Designing a minibinder for ribosomal protein S18-alanine N-acetyltransferase

The site on this enzyme from an unclassified Polynucleobacter mixes aromatic and aliphatic side chains with charged and polar ones, across strands, loops and a helix. A binder must cover the greasy surface without burying polar groups unpartnered. All structures and outcomes here are computed predictions, not assay measurements.

Target sequence: MSMQLADLDAVLAIESESHIHPWTRGNFSDSLAAAHWAYCIRPNLDQGKETPGTFLDSHALWAYCILYPAVDELHLLNITVAPKLRKLGLGARIMEAIEGVAAQQKMPRIILEVRATNEPAYALYKKLGYEQIGTRKGYYPANPETGTREDAIVMAKSIKLES

Starting binder, 71 residues in three helices: MSLKERVGDFLFYFLLKGILRDIDEELEETSSEEVRELLREMREMVVSMIREYMRKLGPREVFAFMKKYMQ

A model of the two together, with the target as the first chain:
């Protein structure tokens, strides 16, 4: 489940298909060397045995995420779902799982950035109860369609920690 | 086991619980017996994986968290 250097070929294949300005191999390897929590989400594979017949490819990468546990906040740095699984609502389930982790780790807030033009991601975060708390002008490299740098919408959600 | 690894196991456990909820909702909504059979098979696999992660994480710790979170 923890992302390893050996996972990066599969991660980069999905990353390049998923983002206008994908993270580089260097960006991912820097996260692996840092105090970031980087995870690969794969179907059940810890046993080293293949189940005959009915499972999805047991080595397929479904999704990955990169989190940064700061003091009193969990930063979501990257979340990406394999293209063939996006129609299944897996992104929403991963976000719910991240919120569960934040609660379990007693982190009262999750923070993320999203491109102003990434309407599907913005809509998902709004539906999940994230609210805009700021804007970072020109945060993202230029969108190929517009030729201009793009702003980041900074969104946050408070996580209930008490009973 | 490191904190990062335990957090990863909790992440996957919570993800599987969400998927199970989706399966259970679709089981209530579908009228197709063929779809229902497939959903039952998927449900069995997901429940089995959840049980495996519960053993890994310690059922007492998981239960305590679920009691607080699921109020």
């Amino acid at each position: 489940m923890s992302m390893q250097l050996a996972d990066l070929d599969a991660v980069l294949a999905i990353e390049s298909e998923s983002h206008i300005h994908p993270w580089t191999r260097g960006n991912f390897s820097d996260s692996l060397a840092a105090a970031h929590w980087a995870y690969c989400i794969r179907p059940n594979l810890d046993q080293g045995k293949e189940t005959p017949g009915t499972f999805l490819d047991s080595h397929a990468l479904w999704a990955y995420c990169i989190l940064y546990p700061a003091v009193d906040e969990l930063h979501l740095l990257n979340i990406t779902v394999a293209p063939k699984l996006r129609k299944l609502g897996l992104g929403a389930r991963i976000m719910e799982a991240i919120e569960g982790v934040a609660a379990q780790q007693k982190m009262p807030r999750i923070i993320l950035e999203v491109r102003a033009t990434n309407e599907p991601a913005y809509a998902l975060y709004k539906k999940l109860g994230y609210e805009q708390i700021g804007t970072r002008k020109g945060y993202y490299p230029a969108n190929p369609e517009t030729g201009t740098r793009e702003d980041a919408i900074v969104m946050a959600k408070s996580i209930k920690l008490e009973s | 086991m490191s904190l990062k690894e335990r957090v990863g196991d909790f992440l996957f456990y919570f993800l599987l619980k969400g998927i199970l909820r989706d399966i259970d909702e679709e089981l209530e909504e579908t009228s197709s017996e063929e779809v229902r059979e497939l959903l039952r098979e998927m449900r069995e696999m997901v429940v089995s994986m959840i049980r495996e992660y519960m053993r890994k994480l310690g059922p007492r710790e998981v239960f305590a968290f679920m009691k607080k979170y699921m109020q």

Each mutant is compared with its parent, the best design so far. Mutations are always in the binder, and target residues are labelled as such.

1. What happens with K4V and E5M, near the start of helix 1? Prediction: The pair is severely damaging. K4 lies against target W37 and Y39 and hydrogen-bonds to Y39 through the backbone, while E5 only grazes target S2. The mutant has no reliable pose. Losing lysine's long chain beside the rings may matter, but neither mutation is isolated.

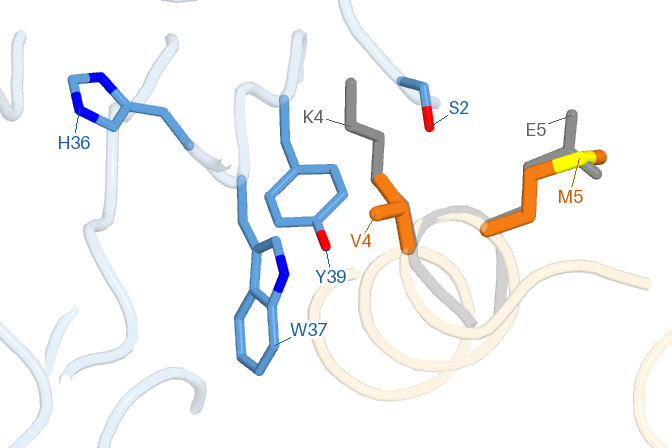
K4V and E5M near target S2, W37 and Y39, with old side chains gray, new ones orange and target residues blue. In every panel, a dashed line is a polar contact in that particular model; the text goes by what most predictions agree on, which may be fewer bonds.

2. How does K68S, in helix 3, fare? Prediction: It is tolerated. K68 has no steady partner, whereas serine touches target E162. That contact brings no gain, and the parent stays.

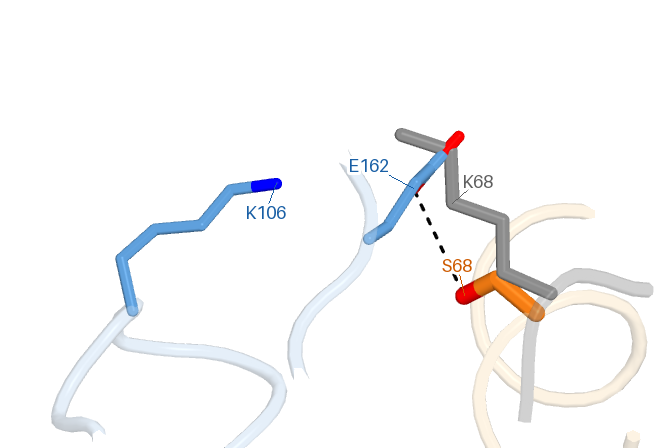
K68S with target K106 and E162.

3. What does F14H do in helix 1? Prediction: The mutant is about as likely to bind, by the model. F14 covers target A97, G100 and V101; the smaller, polar histidine keeps only A97, and the pose shifts. The phenyl ring seems dispensable, but the mutation is not kept.

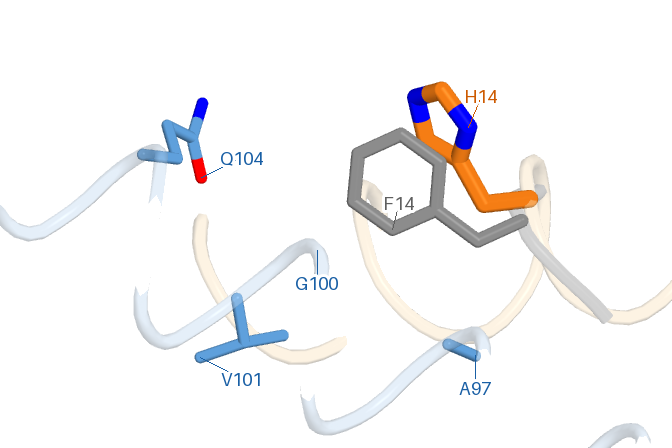
F14H with target A97, G100, V101 and Q104.

4. What follows from F10M with R21Y, both in helix 1? Prediction: This mutant underperforms in silico. Methionine loses F10's packing on target Q104. Tyrosine gives up R21's salt bridge to target E96, although it also removes a like charge beside target R93. Either loss could be responsible.

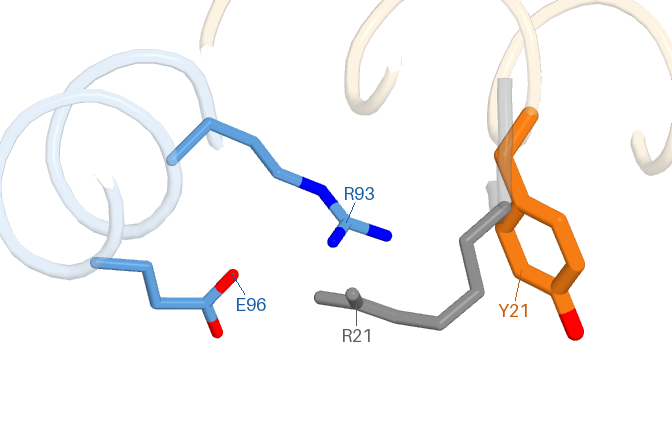
R21Y with target R93 and E96.

5. How does F14M compare? Prediction: It is advantageous and becomes the parent. Like histidine, methionine keeps only target A97, but now binder F10 settles onto target G100 and V101. A flexible chain may leave the neighboring ring room to lie against the target helix.

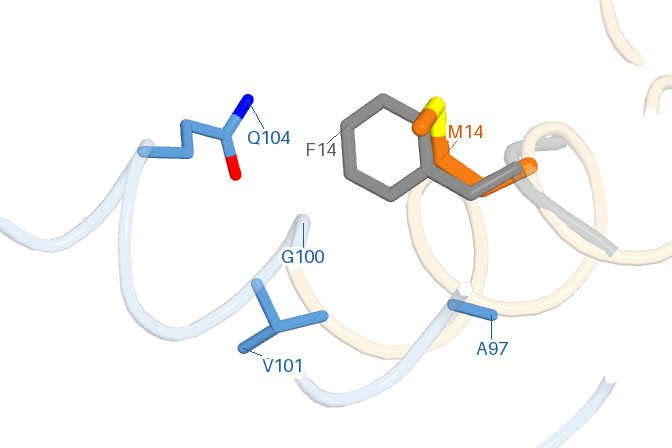
F14M with target A97, G100, V101 and Q104.

6. What is the effect of M49E, in helix 2? Prediction: It is neutral and is not kept. Methionine rests on target P43 and L45, and glutamate on target N44 instead. This loop appears to accept either a nonpolar or a charged neighbor.

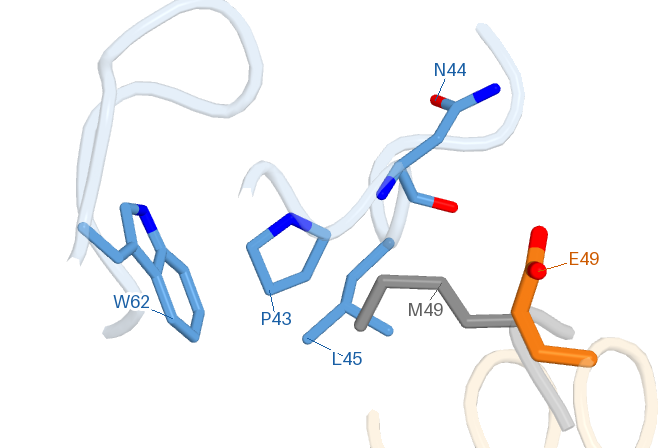
M49E with target P43, N44, L45 and W62.

7. What about F12L with M14Q? Prediction: The pair is tolerated, leaving the parent in place. Leucine trades F12's contact with target I41 for target M1, and glutamine reaches target A97 as methionine does. Glutamine is also unbranched and flexible, so shape may matter more than polarity at position 14.

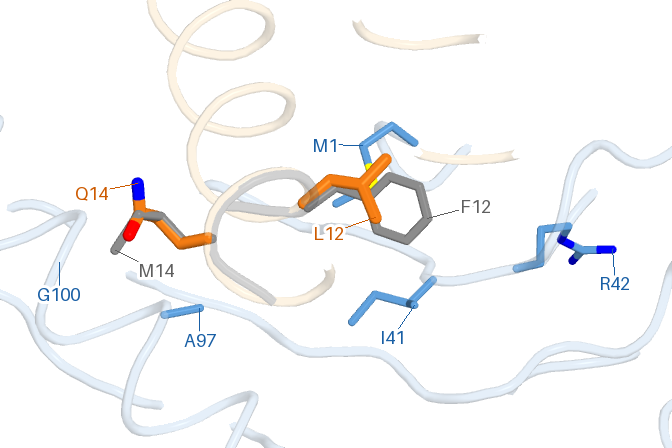
F12L and M14Q with target M1, I41, R42, A97 and G100.

8. How do G18L, M42F, E52Y and A64R fare together? Prediction: The mutant outperforms in silico and is the new parent. Leucine packs against target R93 and E96, which glycine hardly reaches. Phenylalanine extends methionine's marginal contact with target L56 into packing on target F55, L56 and W62. Tyrosine loses E52's hydrogen bond to target N44, and position 64 stays clear of the target. Added nonpolar packing plausibly helps, though no single mutation can be credited.

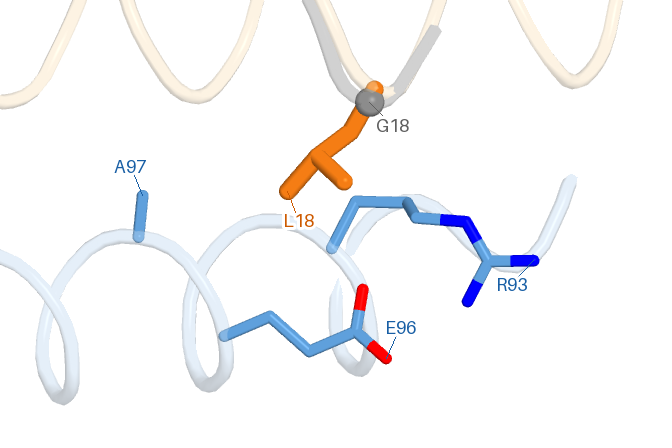
G18L with target R93, E96 and A97.

9. What does the charge reversal E41R do in helix 2? Prediction: It makes no real difference and is dropped. Glutamate only brushes target G53 and T54, and arginine finds no lasting partner, so charge here seems unimportant.

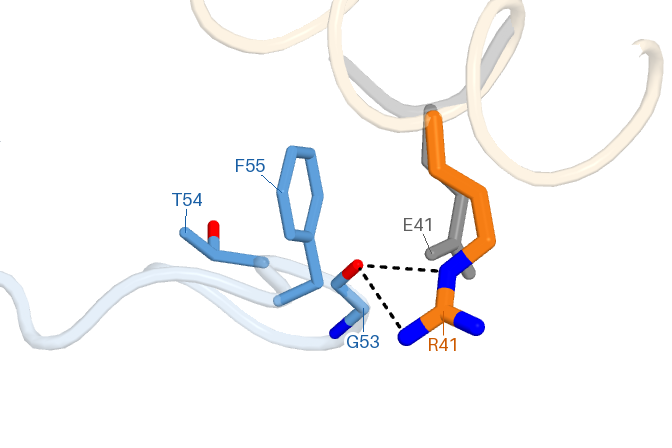
E41R with target G53, T54 and F55.

10. What comes of R21V with Y53W? Prediction: The mutant is less likely to bind, by the model. Valine loses the salt bridge to target E96, and tryptophan loses Y53's hydrogen bond to target N44. Both replacements of R21 occur in losing mutants, which suggests that arginine is useful, though each comes with another mutation.

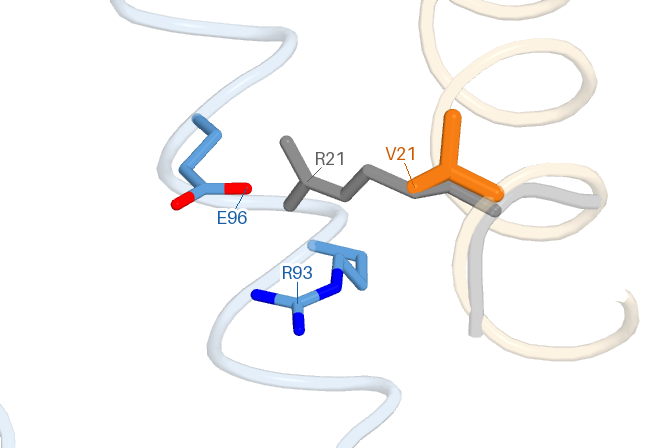
R21V with target R93 and E96.

11. How does the combination V7W, F10Q, L18Y and Y53L perform? Prediction: It is damaging. Tryptophan keeps valine's partners and also reaches target L67, L74, I98 and M107, but binder L11 loses target V101. Glutamine exchanges F10's packing on target Q104 for a hydrogen bond to target Q105. Tyrosine keeps L18's partners, while L53 loses the bond to target N44. Crowding at position 7 is one possible cause; broader contact does not guarantee a better design.

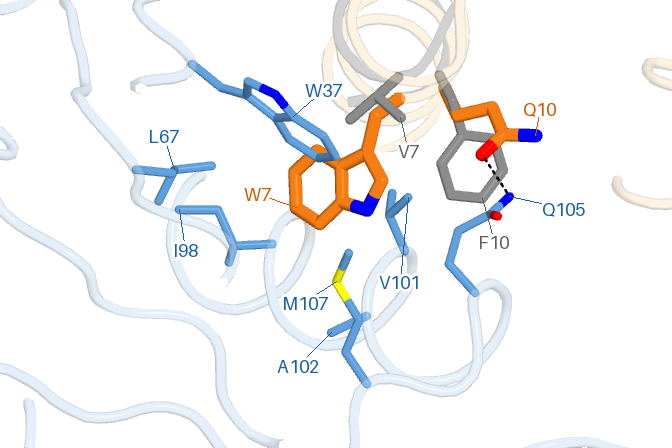
V7W and F10Q with target W37, L67, I98, V101, Q105 and M107.

12. What happens when M49E is paired with F63E, in helix 3? Prediction: The mutant is more likely to bind, by the model, and becomes the parent. E49 gives up methionine's contact with target W62 but hydrogen-bonds to the backbone of target N44, and binder Y52 also bonds to N44. Position 63 has no steady target contact either way. M49E alone was neutral in an earlier parent, so the gain could reflect the new surroundings, F63E or both.

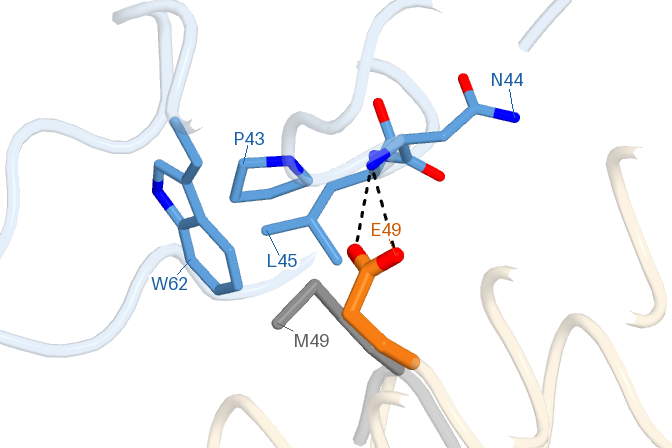
M49E with target P43, N44, L45 and W62.

13. What do F12H and K68R do? Prediction: They are tolerated but not adopted. Histidine replaces F12's packing on target I41, R42, P43 and W62 with hydrogen bonds to the backbone of target M1 and C40. Arginine leaves target E162 and sits near the like charge of target K106. Gains and losses may cancel.

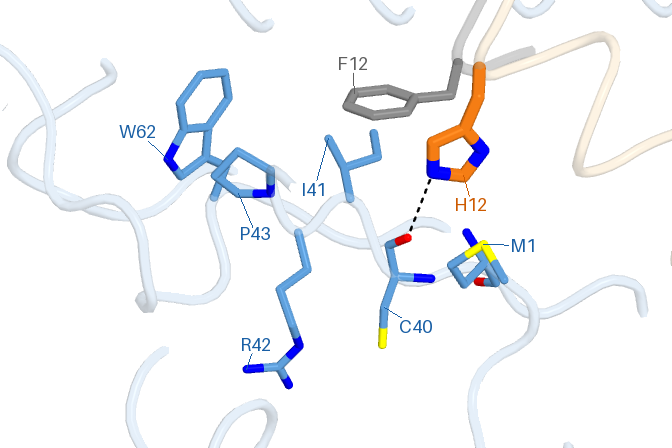
F12H with target M1, C40, I41, R42, P43 and W62.

14. How do L3R and L16F, in helix 1, fare? Prediction: The pair is advantageous and is carried forward. Arginine keeps leucine's packing on target W37 and adds a hydrogen bond to target Q105. L16 has no steady partner, but phenylalanine reaches target W62 as binder F12 leaves it. Either the polar tip or the aromatic pairing could explain the gain.

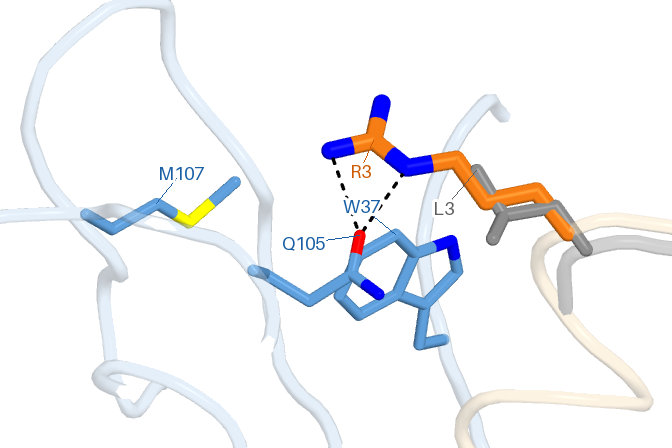
L3R with target W37, Q105 and M107.

15. What is the result of E5D with F10Y? Prediction: The mutant underperforms in silico. Aspartate hydrogen-bonds to target S2, where glutamate has no steady contact. Tyrosine keeps target Q104 but loses F10's packing on target G100 and V101, perhaps because its hydroxyl suits that nonpolar patch poorly.

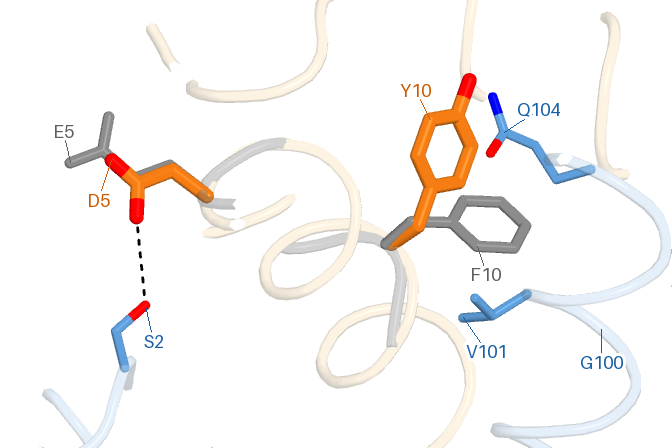
F10Y and E5D with target S2, G100, V101 and Q104.

16. And E5D with F12H? Prediction: The result is level in silico, so the parent stays. D5 again bonds to target S2. Histidine keeps F12's contact with target I41 and bonds to the backbone of target M1 and C40. Since E5D is tolerated here, F10Y is the likelier cause of the previous loss.

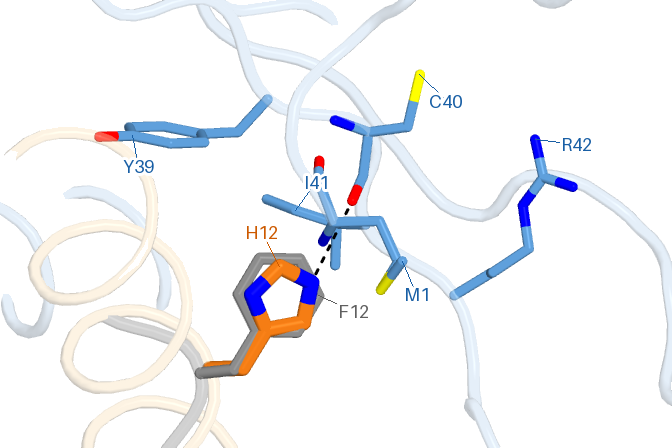
F12H with target M1, Y39, C40, I41 and R42.

The best design is mutant 14, which carries L3R, F14M, L16F, G18L, M42F, M49E, E52Y, F63E and A64R. It far outperforms the start in silico and has a confidently modelled interface.

Final sequence: MSRKERVGDFLFYMLFKLILRDIDEELEETSSEEVRELLREFREMVVSEIRYYMRKLGPREVERFMKKYMQ

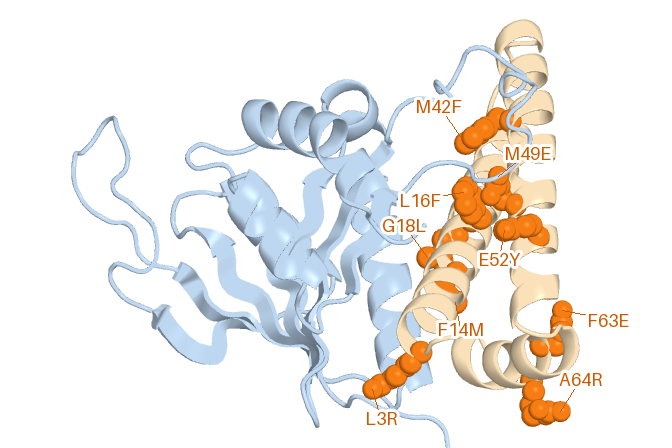
The final complex, with the target pale blue, the binder pale orange and side chains that differ from the start as orange spheres.

The predictions favor a nonpolar face on helix 1, with V7, L11 and L15 covering target W37, Y39, I94, A97 and V101. They favor phenylalanine at 10 over target G100 and V101, a flexible chain at 14 and leucine at 18. Around this face, the favored design has long basic side chains at 3 and 4 beside target W37, plus R21 and D22 near target E96 and R93. Aromatic F16 and F42 meet target W62, polar E49 and Y52 bond to target N44, and F65 and Y69 cover target A103. Positions 12, 41 and 68 appear permissive.

The predictions argue most strongly against K4V with E5M. They also discourage replacing F10, R21 or Y53, or putting tryptophan at 7, although each of these warnings rests on combined mutations.